The target is a cyclophilin TM1367-like domain-containing protein from the Asgard group: MQEHAMVDLSDTDIRLEFAFEGDVVLQGTINRIHGPLIVEDITARLPIEARAAYLDGEMKITLDISRGNAKPTSDVKRGDIAYMPLGDSLCIYLKDTHPFSRVNVLGRVTSDDSILDALVSVKRGGRVSIRRADE

The starting design is a 67-residue minibinder: PSEADVEELRRLVDRLIASPDFTDENIREVERRVFELYEAGFDQARAIFKAFYEGVAEHDAREAARQ

Computed backbone of the complex, before any changes:
């Protein structure tokens, strides 16, 4: 009897791809260990079509999962990918900052800094597609 | 913070959606008020905030289509 998982996805980073309008494609990872219910709800809904809004170092993408806090923080770093319950939103940070409401850091951007910096030019209300990029 | 503050926020959001004025300043003001109420235990602030951002997104999409 040989049963083996080539990859046990329940225990690894989940790779995400964010395709913003203007041909900006950003990659990152999230992990269930940081917020199992939040990450599970996000993962179950992929692919997600949403709208994005950049303001003052924070790219906010509205979700519809209505989850509460897991391990909330008021201190985020550039490249963090987090969930903000107050806004029901996935947030990507372009700078170290203190978000207006506490967020749950789920993972990190993995793309180069130049791609992350390009998010400042994404029009507020523009479309973003989020998909799992495991393959 | 009180229930009166929740109602004041609701009126502000309703006004901004009905006669759109979604400047960065107005968005930050709504965010600040929502945060204060949410942290004080007024869970209604979350629903008001969601409606606000849906309004912003709808407005921005409409303006983009005009170009």
């Amino acid at each position: 009897m040989q049963e083996h998982a080539m990859v046990d996805l329940s225990d690894t980073d989940i790779r995400l791809e964010f395709a913003f309008e203007g041909d900006v494609v950003l990659q990152g990872t999230i992990n269930r260990i940081h917020g199992p219910l939040i990450v599970e709800d996000i993962t179950a809904r992929l692919p997600i079509e949403a709208r994005a809004a950049y303001l003052d170092g924070e790219m906010k993408i509205t979700l519809d999962i209505s989850r509460g806090n897991a391990k909330p923080t008021s201190d985020v770093k550039r490249g963090d990918i987090a969930y903000m319950p107050l806004g029901d939103s996935l947030c990507i940070y372009l700078k170290d900052t203190h978000p207006f409401s506490r967020v749950n850091v789920l993972g990190r951007v993995t793309s180069d800094d130049s791609i992350l910096d390009a998010l400042v030019s994404v029009k507020r209300g523009g479309r973003v597609s989020i998909r799992r990029a495991d393959e | 913070p009180s229930e009166a503050d929740v109602e004041e926020l609701r009126r502000l959001v309703d006004r901004l959606i009905a006669s759109p004025d979604f400047t960065d300043e107005n968005i930050r003001e709504v965010e600040r008020r929502v945060f204060e109420l949410y942290e004080a235990g007024f869970d209604q602030a979350r629903a008001i905030f969601k409606a606000f951002y849906e309004g912003v997104a709808e407005h921005d999409a409409r303006e983009a289509a005009r170009q």

The site combines a short helical stretch of the target (P85, L86, G87), strand residues such as L55 and K60, and loop residues including D56, D64, R67, F100, S101 and R124. The binder covers it mainly with helices 2 and 3. All structures and binding effects here are computed predictions, so experiments could show something different.

The first variant is D24L, in binder helix 2, where the aspartate rests against target L55. When this swap goes into the starting design, predicted binding is essentially unchanged, and it is not kept. Leucine also touches L55, while binder A57 loses contact with target R51. Extra hydrophobicity seems to buy little here.

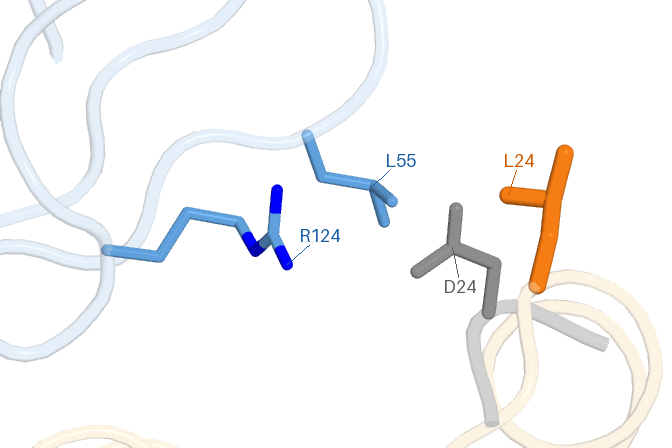
D24L beside target L55 and R124, with the old side chain in gray, the new one in orange and target residues in blue. Throughout, dashed lines are the polar contacts of just the one model drawn; some don't hold up in repeat predictions, and the text doesn't count them.

Next come Y38F and R46M. Binder Y38, in helix 2, leans on target L86, while R46, in helix 3, touches target P85 and L86 and hydrogen-bonds to the backbone of R67 and P85. The pair weakens predicted binding. The model cannot place this binder reliably, so there are no new contacts to read, although both swaps remove hydrogen-bonding groups.

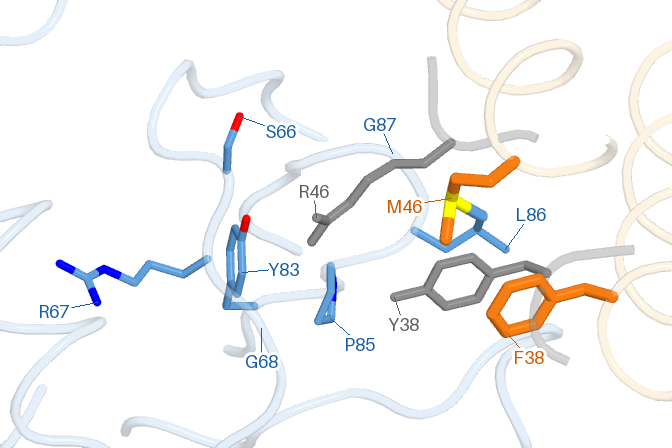
R46M and Y38F with target residues including R67, P85 and L86.

I27L and Y38L change helix 2 residues that sit against target L55 and L86, respectively. If both are introduced, binding is expected to weaken. Again no dependable complex emerges. Leucine may fit either spot poorly, but the effects cannot be separated.

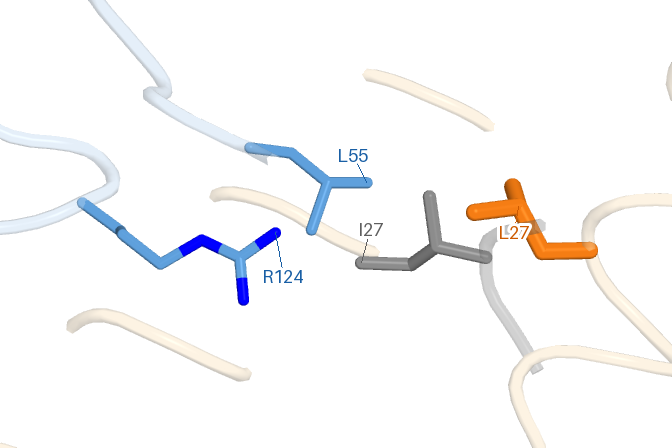
I27L beside target L55 and R124.

R28L and R46Y replace the helix 2 arginine that forms a salt bridge with target D56 and the helix 3 arginine that bonds to the target backbone. Together they weaken modelled binding. The binder's placement is uncertain, so the loss of those polar contacts is only a plausible explanation.

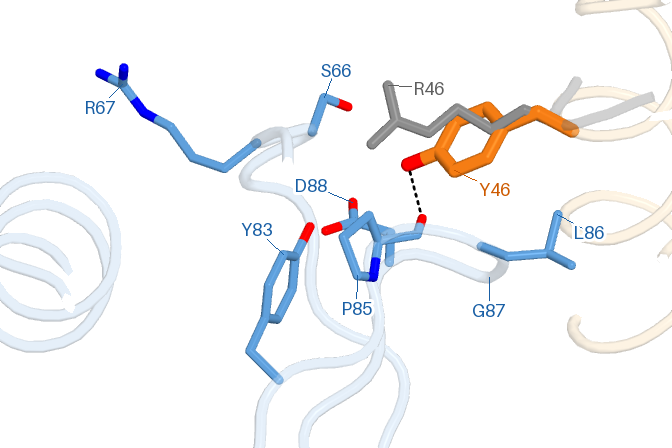
R46Y with target residues including R67, Y83 and P85.

E31Q and F35H lie a turn apart on helix 2. Both old residues touch target F100, and F35 also touches S101. When the pair is introduced, predicted binding improves greatly, and this becomes the working design. Q31 stays against F100, while H35 keeps the ring contacts and adds hydrogen bonds to S101 and the F100 backbone. Binder E39 gains a salt bridge to target R102, and binder K50 loses its bridge to target D88. Histidine probably suits this loop by offering both a flat ring and polar atoms, though Q31 may share the credit.

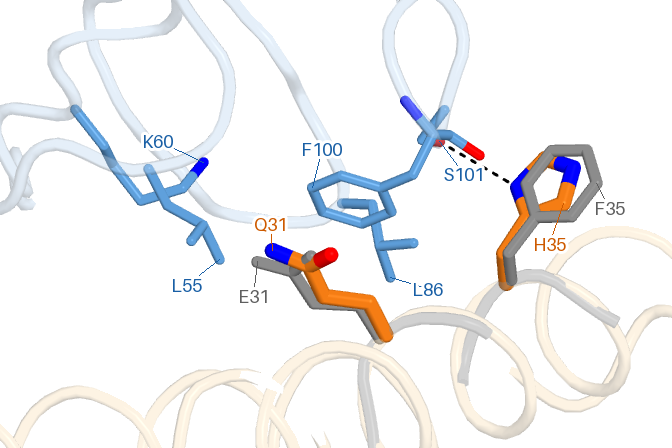
F35H and E31Q with target residues including F100 and S101.

H35F and R46S replace the histidine bonded to target F100 and S101 and the arginine bonded to target R67 and P85. These swaps weaken predicted binding relative to the working design. F35 touches the loop without hydrogen bonds, and S46 bonds to the backbone of P85 and G87 but misses R67. Among other shifts, binder D24 gains a salt bridge to target R124 and binder E39 loses its own. The new contacts apparently do not repay the losses.

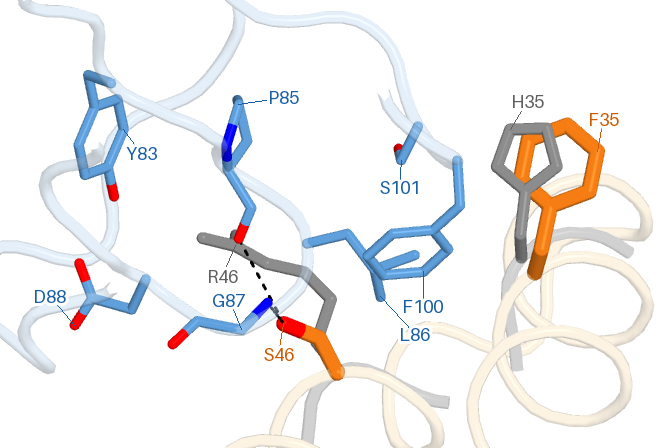
R46S and H35F with target residues including P85, G87, F100 and S101.

Q31E restores the acid next to target F100, and R46K puts lysine in place of the backbone-binding arginine. With both in the binder, binding is expected to weaken sharply. E31 still touches F100, but K46 only touches target L86. Binder H35 also loses target S101, and binder K50 loses its bridge to target D64. Positive charge alone may be insufficient at position 46, although E31 could also be responsible.

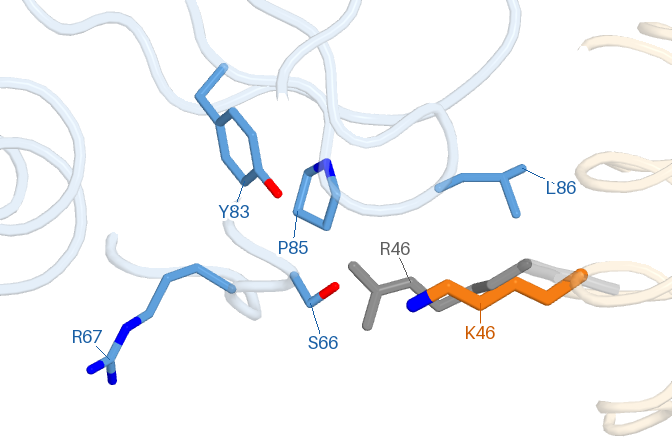
R46K with target residues including R67, P85 and L86.

Q31M and Y38F remove polar groups from the residues facing target F100 and L86. They weaken computed binding by a large margin. M31 stays on F100, and F38 touches both P85 and L86. Elsewhere, binder F22 loses its backbone hydrogen bond to target R124, D24 leaves target L55, and K50 loses its bridge to target D64. The binder may be sitting differently, and neither swap can be singled out.

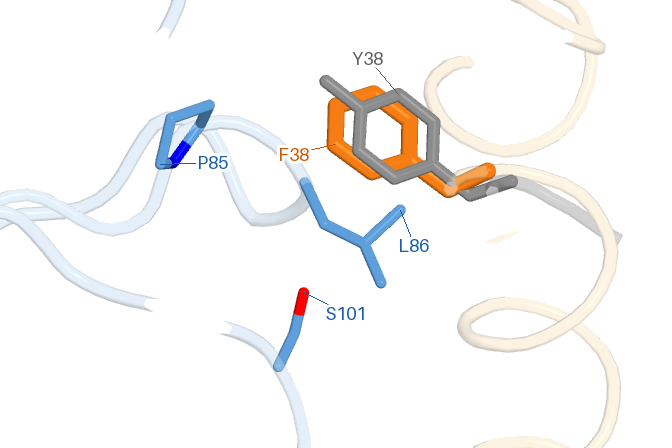
Y38F beside target P85, L86 and S101.

D24V and E39V replace the helix 2 acids that touch target L55 and pair with target R102, respectively. When they enter the working design, predicted binding falls steeply. Neither valine holds a lasting contact, and the hydrogen bonds from binder F22 to target R124 and binder H35 to target S101 disappear. The lost salt bridge may matter, as may valine's low preference for helices.

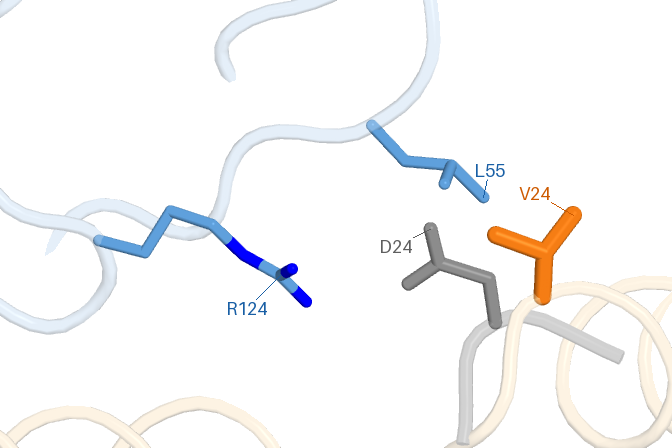
D24V beside target L55 and R124.

R46N changes only the arginine that bonds to the target backbone at R67 and P85. This swap greatly weakens predicted binding. Asparagine still touches target L86 but bonds to the G87 backbone instead, and binder F22 and V56 lose their contacts with target R124. The shorter side chain probably cannot span the gap that arginine does.

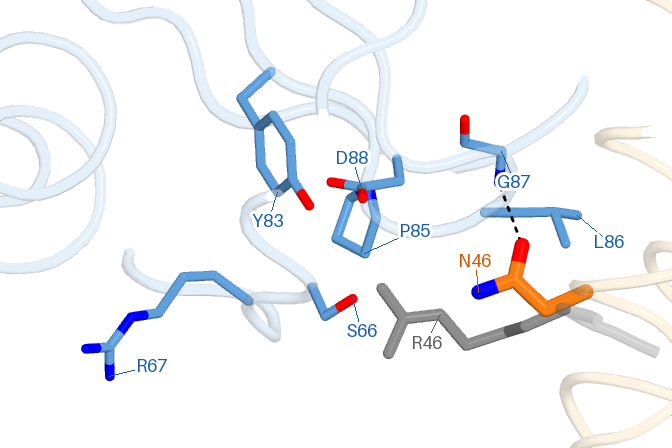
R46N with target residues including R67, P85 and G87.

R28V removes the binder's salt-bridge partner for target D56. If it is introduced, binding is expected to weaken. Valine only grazes target L55, binder I27 comes away from L55, and binder K50 loses its bridge to target D64. A long, charged side chain seems useful here, which also fits the earlier variant containing R28L.

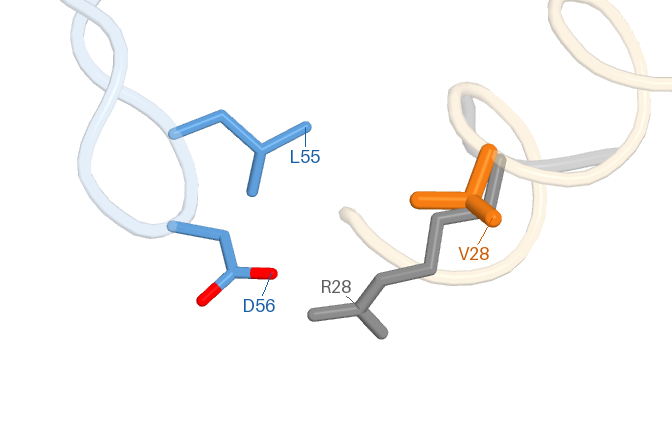
R28V beside target L55 and D56.

V56L enlarges a helix 3 residue that lies against target R124. It weakens modelled binding severely. Leucine still lies against R124 and no other contact changes, so the contacts do not explain this result.

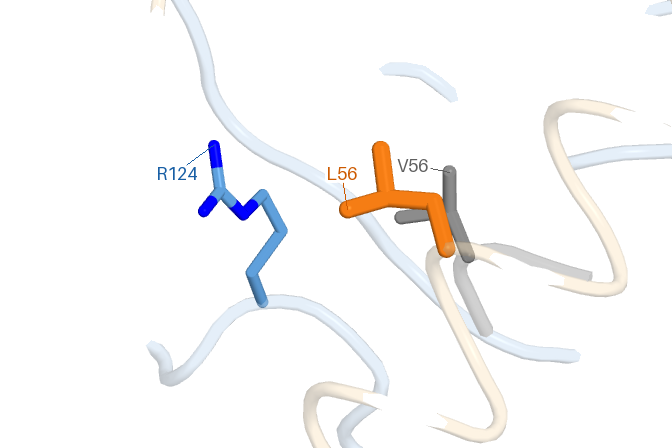
V56L beside target R124.

R46I puts a branched hydrophobic residue where arginine touches target L86 and bonds to R67 and P85. When it goes into the working design, predicted binding is much weaker. Isoleucine keeps the L86 contact but has no side-chain donor, and a new bridge from binder K50 to target D88 does not rescue it. As with R46N, arginine's backbone hydrogen bonds look like the important loss.

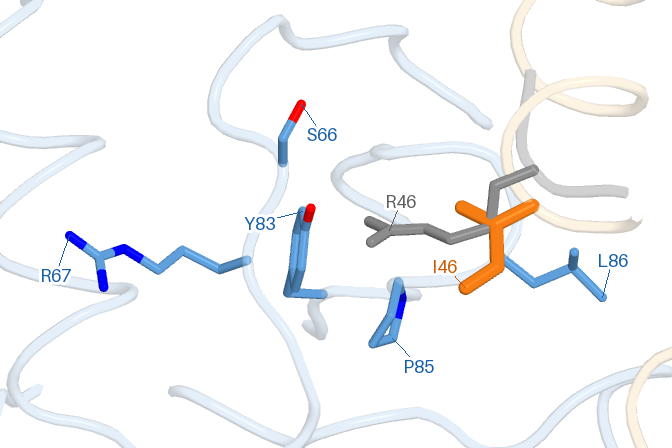
R46I with target residues including R67, P85 and L86.

V56T replaces the valine against target R124 with a polar residue of similar shape. The swap leaves predicted binding about as it is and is not kept. Threonine makes no consistent target contact, and binder K50 loses its bridge to target D64, suggesting that neither the valine contact nor that bridge is essential.

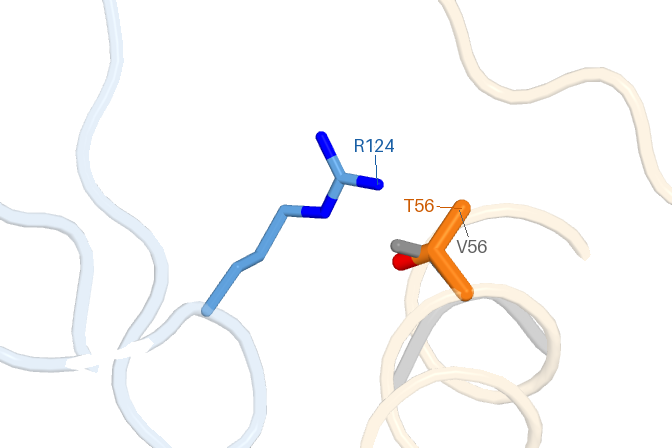
V56T beside target R124.

F22E changes a binder loop residue whose backbone hydrogen-bonds to target R124. If glutamate goes in, binding is expected to weaken. E22 only brushes R124, and the backbone bond is gone. Binder D24 pairs with R124 instead, while V56 leaves it and E39 loses target R102. Phenylalanine may help hold the loop in position, a job that a complementary charge would not replace.

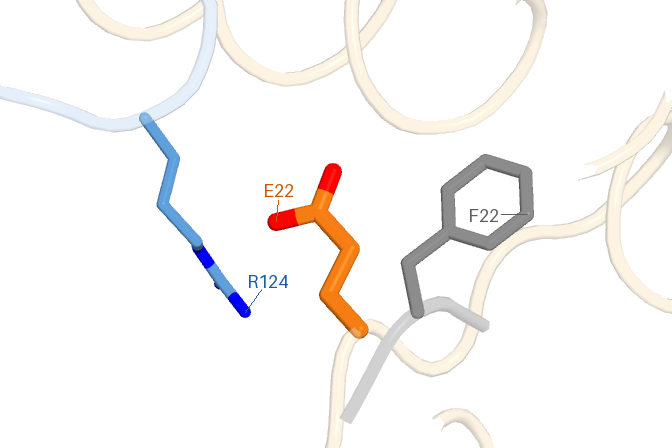
F22E beside target R124.

A45L and V56D both sit in helix 3, where the alanine just reaches target L86 and the valine rests on target R124. The pair greatly weakens predicted binding. No reliable bound arrangement is available to inspect. Crowding by leucine is one possibility, but this variant alone cannot assign the cause.

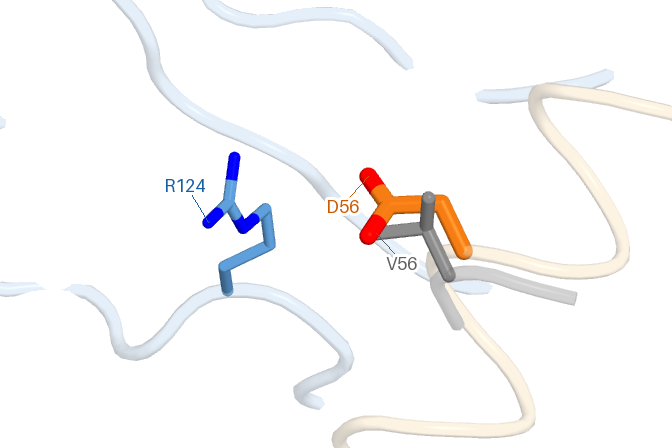
V56D beside target R124.

Another variant pairs V56D with F49L. Binder F49, also in helix 3, touches target L86, G87 and F100, and V56 touches target R124. When both swaps are introduced, predicted binding improves, and they join the working design. L49 keeps L86 and F100 but gives up G87, while binder D56 forms a salt bridge with R124. That charge pairing is a plausible source of the gain, though leucine may also fit better. Aspartate is evidently tolerated in this context, which casts suspicion on A45L in the previous variant.

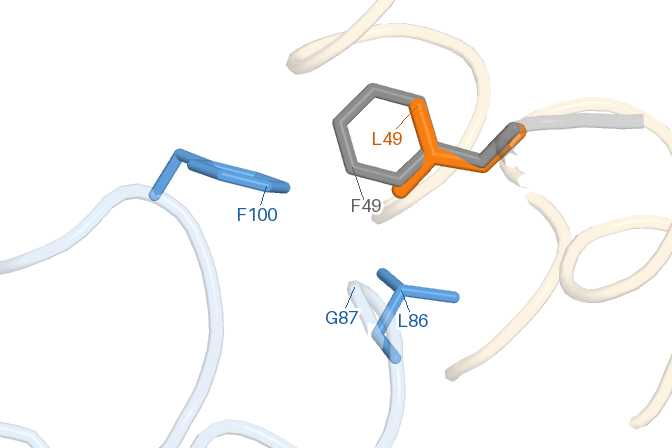
F49L beside target L86, G87 and F100.

D60Q neutralizes a helix 3 aspartate that touches target R124 and G125 and forms a salt bridge with R124. The swap strengthens predicted binding and is kept. Glutamine touches the same residues without the bridge. With binder D56 already paired to R124, another acid a turn away may add more repulsion and desolvation cost than attraction. Glutamine also generally suits a helix better.

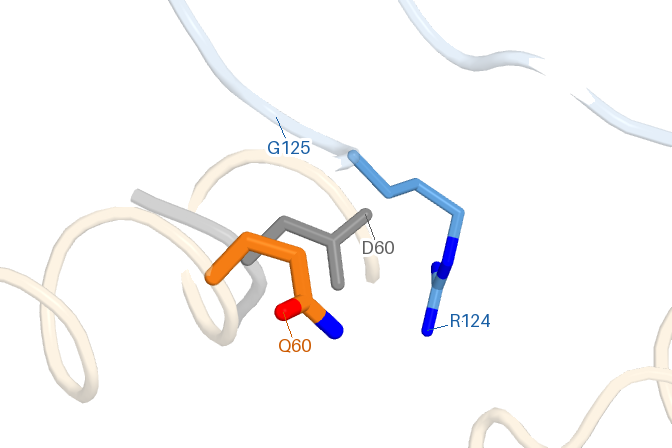
D60Q beside target R124 and G125.

The best-ranked design carries E31Q, F35H, F49L, V56D and D60Q, and is predicted to bind far better than the start: PSEADVEELRRLVDRLIASPDFTDENIREVQRRVHELYEAGFDQARAILKAFYEGDAEHQAREAARQ

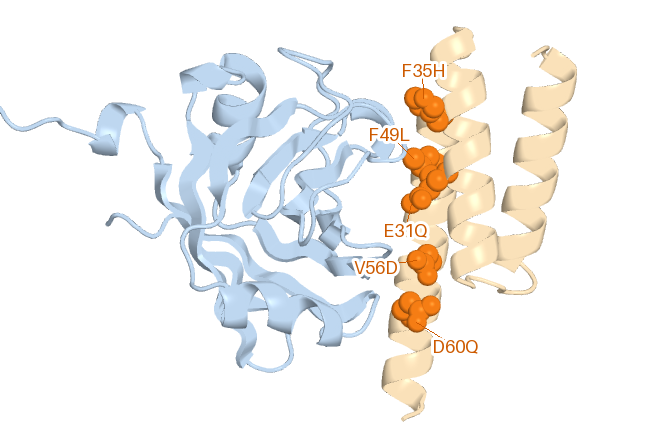
The final complex, with the target in pale blue, the binder in pale orange and the side chains that differ from the start as orange spheres.

The predictions favor a binder that surrounds its hydrophobic contacts with well-placed polar groups. The clearest preference is arginine at binder position 46, reaching the target backbone at R67 and P85. Every variant that replaces it ranks lower. Binder R28 is favored opposite target D56, as is F22 in the loop beside target R124. At target F100 and S101, the preferred combination is a neutral Q31 and a hydrogen-bonding H35, supported as a pair. Binder I27 covers target L55, and V34, Y38 and L49 cover target L86, although their individual contributions are not isolated.

Near target R124, the predictions favor an acid at binder position 56, introduced together with L49, and a neutral glutamine at 60. They argue against keeping acids at both 56 and 60, against leucine at 56 or glutamate at 22, and generally against trading polar interface residues for hydrophobic ones, which is at best neutral in these variants.